User: The target is peptidyl-tRNA hydrolase from Methanococcus maripaludis: MYEQAIVIRNDLKMGKGKMAAQACHASIQAFLHAQKISSSAVSGWMNEGQKKVVLKVNSEKELLEIFKNVNIEGLPCSLIRDAGRTQVEPGSLTAVGIGPEKEEKISKVTKDLKLL

The starting nanobody, numbered sequentially: EVQLVESGGGLVQPGGSLRLSCAASGRIDRIILMAWYRQAPGKGRELVAGIFSDGITNYADSVKGRFTISRDNAKNTLYLQMNSLRPEDTAVYYCVAIIWDPDGEDSPTLISTMYWGQGTLVTVSS

The two are predicted to dock like this:
Amino acid sequence: MYEQAIVIRNDLKMGKGKMAAQACHASIQAFLHAQKISSSAVSGWMNEGQKKVVLKVNSEKELLEIFKNVNIEGLPCSLIRDAGRTQVEPGSLTAVGIGPEKEEKISKVTKDLKLL
Amino acid sequence: EVQLVESGGGLVQPGGSLRLSCAASGRIDRIILMAWYRQAPGKGRELVAGIFSDGITNYADSVKGRFTISRDNAKNTLYLQMNSLRPEDTAVYYCVAIIWDPDGEDSPTLISTMYWGQGTLVTVSS
Repeated sequence: MYEQAIVIRNDLKMGKGKMAAQACHASIQAFLHAQKISSSAVSGWMNEGQKKVVLKVNSEKELLEIFKNVNIEGLPCSLIRDAGRTQVEPGSLTAVGIGPEKEEKISKVTKDLKLL
Repeated sequence: EVQLVESGGGLVQPGGSLRLSCAASGRIDRIILMAWYRQAPGKGRELVAGIFSDGITNYADSVKGRFTISRDNAKNTLYLQMNSLRPEDTAVYYCVAIIWDPDGEDSPTLISTMYWGQGTLVTVSS
């Protein structure tokens, strides 16, 4: 079974539309990275219906730790940020996309996270 | 808008060593992490080693103790020191950078974009 996990900053209290857009950015960008790394995982996920699980964290530190752990495990991933008002003041991290990949590999980095 | 140029690949006997280099240019001030991936014939690409902008490193189990990743920030160059090479290390090795890019022109969102070099072939054979 293949899945993609999307991890959202719940503490930011983003409006529904913005949260949906950030999840889409995370999903698409992680998918594009996965295509370069493992076409078989992408194909398996597409054939099974593109299952997604949306999870939450409550701090930027937690989100960044997930992103680092995903990269340490060699999983395809994405990181999303709001743009700052200027180029020297970057905005908040909002989302991480993970996979697609086998559920067992994804759960290794997401097992302690709660559903959004 | 990052360019990555690998060098240092070649033919080497089992037990030998090679050092790969990757020169990075362009928007290198926005790098989140750099890594080496490799692709053996008929297989997908696999992570070999990575280094985050804060200096934390990671390695695939198959190369731990034999390979060392490092980055010279002054020269914007990524290295992979490969020791005790084995025939199963034969692959095209790719330099990868993940950087902050805008999602599009004037987008309010930044995304992590993965940039790949052209690859350098390493062949381990007697």

Expert: All structures and binding effects here are predictions, not measurements, and may be mistaken.

User: Binder Met114, in CDR3, lies against target His33 and Ile37, and its backbone hydrogen-bonds to His33. What does Met114 to His do?

Expert: It is expected to enhance affinity and becomes the baseline. His114 hydrogen-bonds to target His33 and rests against it and Cys77. Binder Tyr37 also gains a hydrogen bond to that histidine, while binder Ser112 loses one. A compact polar ring may suit this patch.

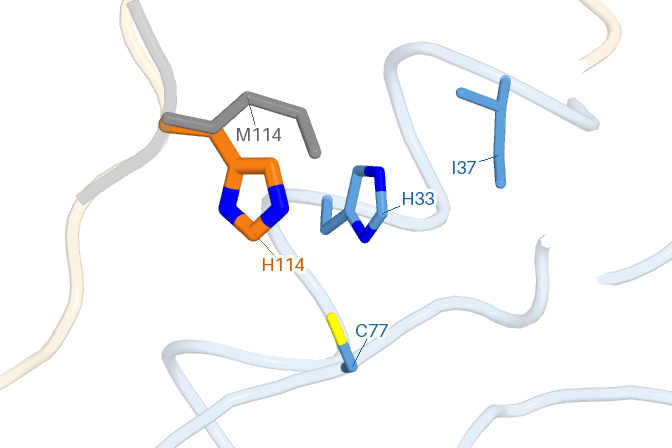
Met114 to His, with the old side chain gray, the new one orange, and target His33, Ile37 and Cys77 blue. Here and below, any dashes link polar atoms that lie close in one sampled model; the description keeps to bonds found in a majority of the models.

User: CDR3 Pro108 shares a backbone hydrogen bond with target Ala83. What about Pro108 to Lys?

Expert: Computed binding holds level, so proline stays. Lysine makes the same bond, which needs no particular side chain.

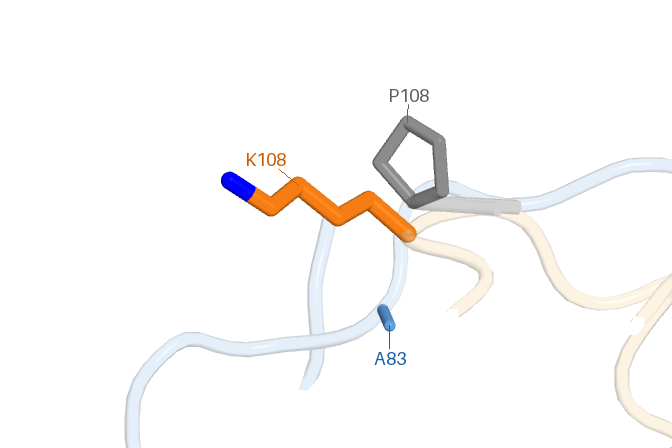
Pro108 to Lys beside target Ala83.

User: And binder His114 to Tyr, changing the ring that meets target His33 and Cys77?

Expert: This is expected to be a weaker binder, so histidine remains. Tyrosine keeps those contacts and adds a hydrogen bond to the target's Cys77 backbone. The contacts don't explain the loss, though the larger ring may fit less comfortably.

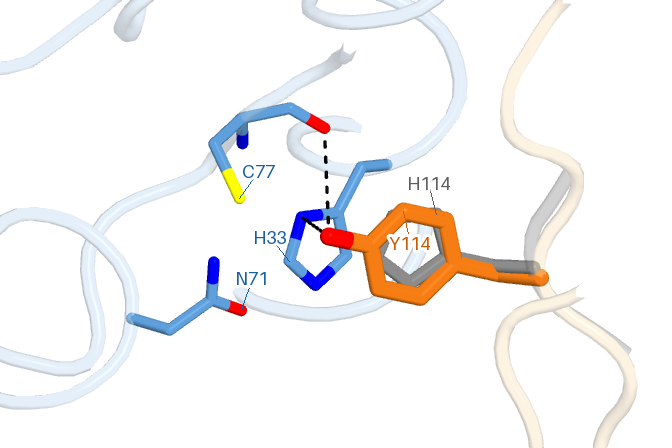
His114 to Tyr with target His33, Asn71 and Cys77.

User: In CDR3, Trp100 covers target Leu79, Ile80, Arg81 and Leu93, while Ser112 hydrogen-bonds to target Gln29 and the Leu79 backbone. What follows from Trp100 to Lys with Ser112 to Val?

Expert: Computed binding goes down sharply, and both are discarded. No reliable bound arrangement emerges. Losing a broad aromatic surface or a hydrogen-bonding hydroxyl could be responsible, but this round cannot separate them.

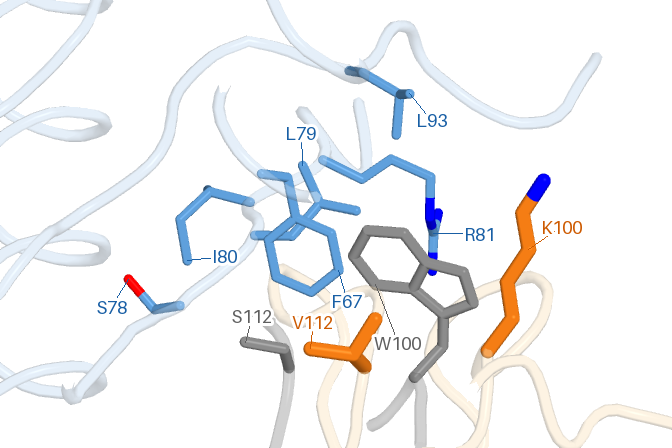
Trp100 to Lys and Ser112 to Val near target Leu79, Ile80, Arg81 and Leu93.

User: CDR3 Asp103 touches and hydrogen-bonds to target His25. How does Asp103 to Ala fare?

Expert: The predicted effect is slightly positive, and alanine joins the baseline. It only grazes target His25. Perhaps the lost bond did not repay the cost of stripping water from a charged group.

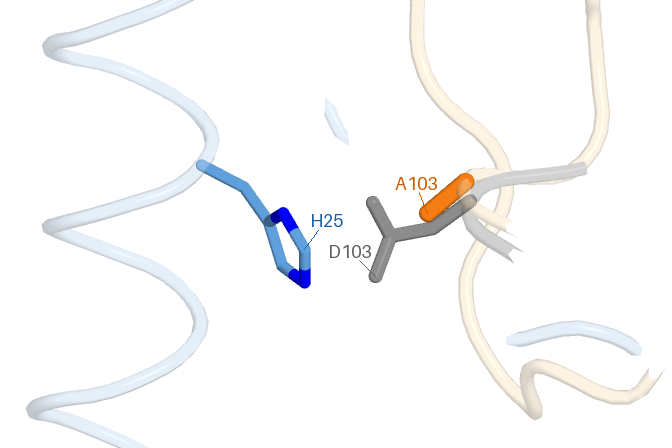
Asp103 to Ala beside target His25.

User: What about Ser107 to Trp with Ser112 to Thr, both in CDR3? The first serine just brushes target Ala83, and the second bonds to target Gln29 and Leu79.

Expert: Predicted affinity is about the same, and the baseline stands. Trp107 reaches target Lys18 and Ala21, while binder His114 loses touch with target Cys77. Thr112 preserves serine's bonds, probably helped by having its own hydroxyl.

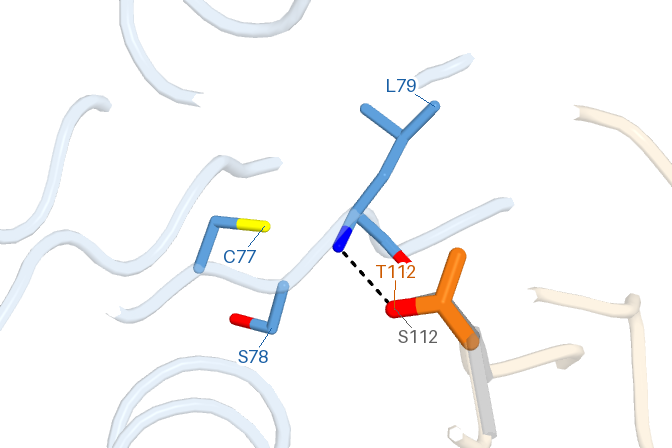
Ser112 to Thr with target Cys77, Ser78 and Leu79.

User: CDR3 Leu110 pairs backbones with target Arg81 and leans on it and Ala83, the partner of binder Pro108. What of Pro108 to Arg with Leu110 to Phe?

Expert: The predicted effect is neutral, so neither is kept. Phe110 reproduces leucine's contacts. Arg108 adds hydrogen bonds to the target backbone at Ala83 and Gly84 and lies along Arg85, whose like charge might offset any gain.

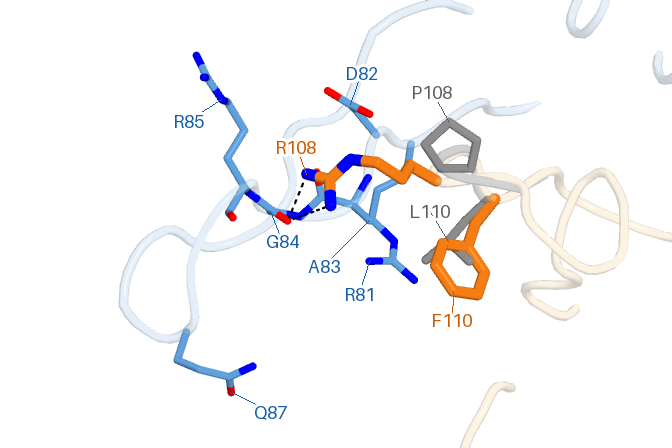
Pro108 to Arg and Leu110 to Phe near target Arg81, Ala83, Gly84 and Arg85.

User: CDR2 Asn58 touches target Ile72, and binder His114 meets target His33 and Cys77. What happens with Asn58 to Ile plus His114 to Thr?

Expert: Computed binding hardly moves, leaving the baseline as it is. Ile58 touches target Asn71 as well as Ile72. Thr114 still touches target His33, but neither it nor binder Tyr37 hydrogen-bonds there. A gain at one position could be masking a loss at the other.

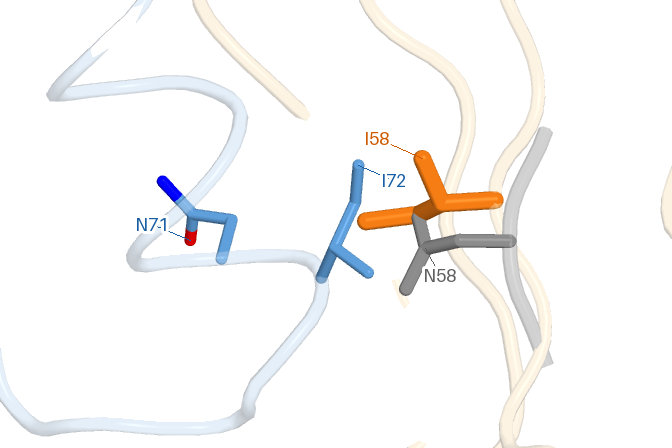
Asn58 to Ile with target Asn71 and Ile72.

User: CDR3 Ile111 nestles among target His25, Gln29 and Ile80. Does Ile111 to Val matter?

Expert: Expected affinity is similar, and isoleucine stays. Valine reaches the same residues, so a smaller branched side chain seems sufficient, although contacts lapse between binder Ile32 and target Phe67, and between binder His114 and target Cys77.

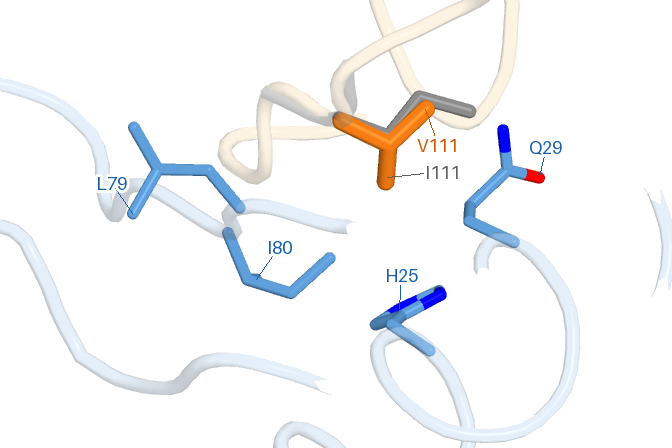
Ile111 to Val among target His25, Gln29, Leu79 and Ile80.

User: CDR3 Glu105 has no lasting target contact, and Pro108 has its backbone bond to target Ala83. How about Glu105 to Arg with Pro108 to Met?

Expert: Predicted binding is essentially unchanged, so neither carries forward. Arg105 finds no steady partner either. Met108 keeps the bond and touches target Gly84 and Arg85, perhaps too superficially to matter.

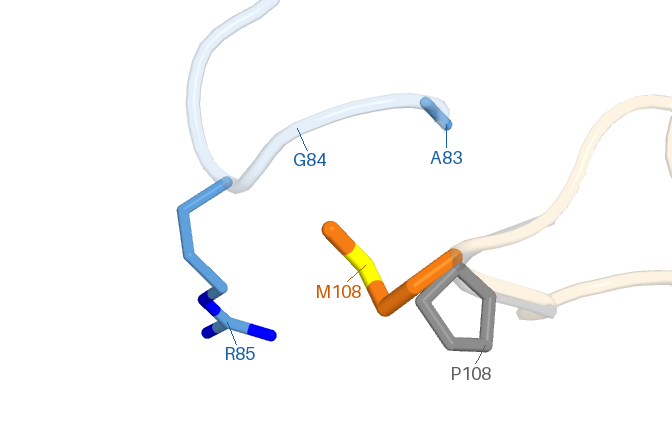
Pro108 to Met with target Ala83, Gly84 and Arg85.

User: CDR3 Thr109 hydrogen-bonds to target Gln22 and rests on His25. What about Thr109 to Ser, together with Pro108 to Tyr beside target Ala83?

Expert: The pair is expected to leave affinity about level and is not adopted. Ser109 keeps the hydrogen bond but loses target His25, plausibly for lack of a methyl group. Tyr108 keeps the backbone bond and meets target Arg85.

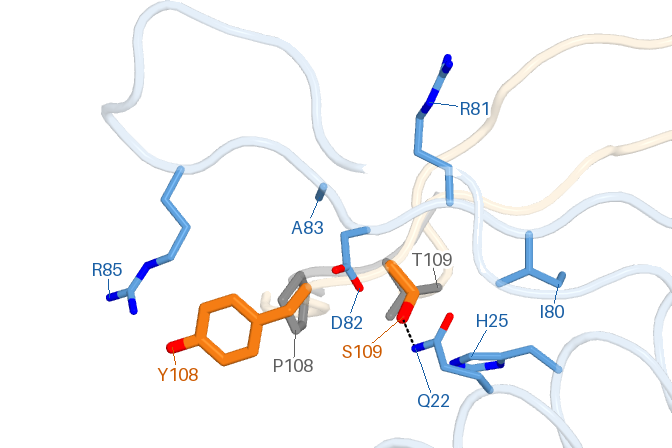
Pro108 to Tyr and Thr109 to Ser near target Gln22, His25, Ala83 and Arg85.

User: With Ala103 now in the baseline, what does Pro108 to Lys do at the bond to target Ala83?

Expert: The predicted effect is again neutral, and proline remains. Lysine makes only that backbone bond, apparently gaining nothing from its charge.

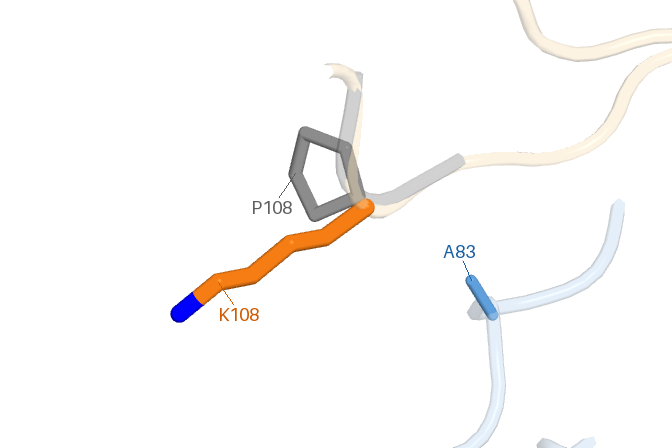
Pro108 to Lys next to target Ala83.

User: And His114 to Tyr on this baseline, where histidine contacts target His33 and Cys77?

Expert: It is again expected to reduce affinity and is dropped. Tyrosine hydrogen-bonds to target His33 and the Cys77 backbone but no longer sits snugly against Cys77, and binder Ser112 loses its bond to target Gln29. The extra bulk may disturb the loop.

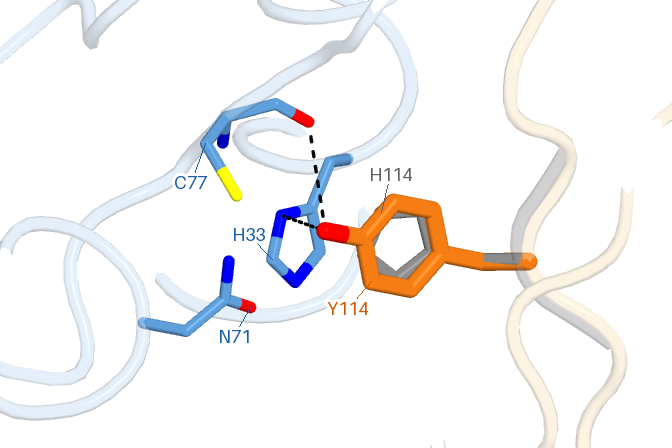
His114 to Tyr beside target His33, Asn71 and Cys77.

User: Binder Asn58 touches target Ile72, and binder Pro108 bonds to target Ala83. What comes of Asn58 to Phe with Pro108 to Asn?

Expert: Computed binding goes up slightly, and both enter the baseline. Phe58 spreads over target Asn71 and Ile72, while Asn108 keeps the backbone bond. The aromatic surface may help, but neither replacement is tested alone.

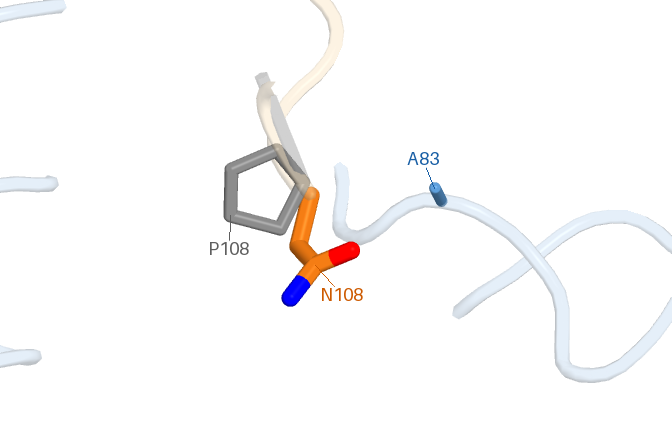
Pro108 to Asn beside target Ala83.

User: Which design comes out best overall?

Expert: The one carrying Asn58 to Phe, Asp103 to Ala, Pro108 to Asn and Met114 to His. It is expected to be a far stronger binder than the start, with a confidently modelled interface: EVQLVESGGGLVQPGGSLRLSCAASGRIDRIILMAWYRQAPGKGRELVAGIFSDGITFYADSVKGRFTISRDNAKNTLYLQMNSLRPEDTAVYYCVAIIWDPAGEDSNTLISTHYWGQGTLVTVSS

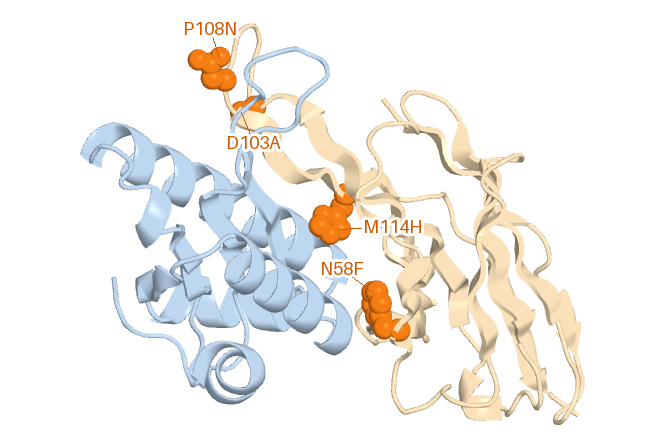
The final complex, with the target pale blue, the binder pale orange and the changed side chains as orange spheres.

User: What does this target want from a binder?

Expert: The predictions favor a CDR3 whose backbone at 108, 110 and 112 pairs with target Ala83, Arg81 and Leu79. They support keeping aromatic Trp100 and a small hydroxyl side chain at 112, with a branched hydrophobic residue at 111 and histidine at 114 facing target His33. Alanine is slightly preferred to aspartate at binder position 103, while 108 tolerates varied side chains.

Outside CDR3, the favored design sets hydrophobic Ile32, Leu33, Phe52 and Phe58 against the target helix from Phe67 to Ile72, where binder Asp54 forms a salt bridge with target Lys68. Framework Tyr37, Arg45 and Trp116 surround target Ile37. Of these binder positions, only 58 is varied.

The predictions disfavor tyrosine at 114 and, most strongly, lysine at 100 combined with valine at 112. Extra contacts around binder positions 107 and 108 bring no clear computed gain in the combinations tried.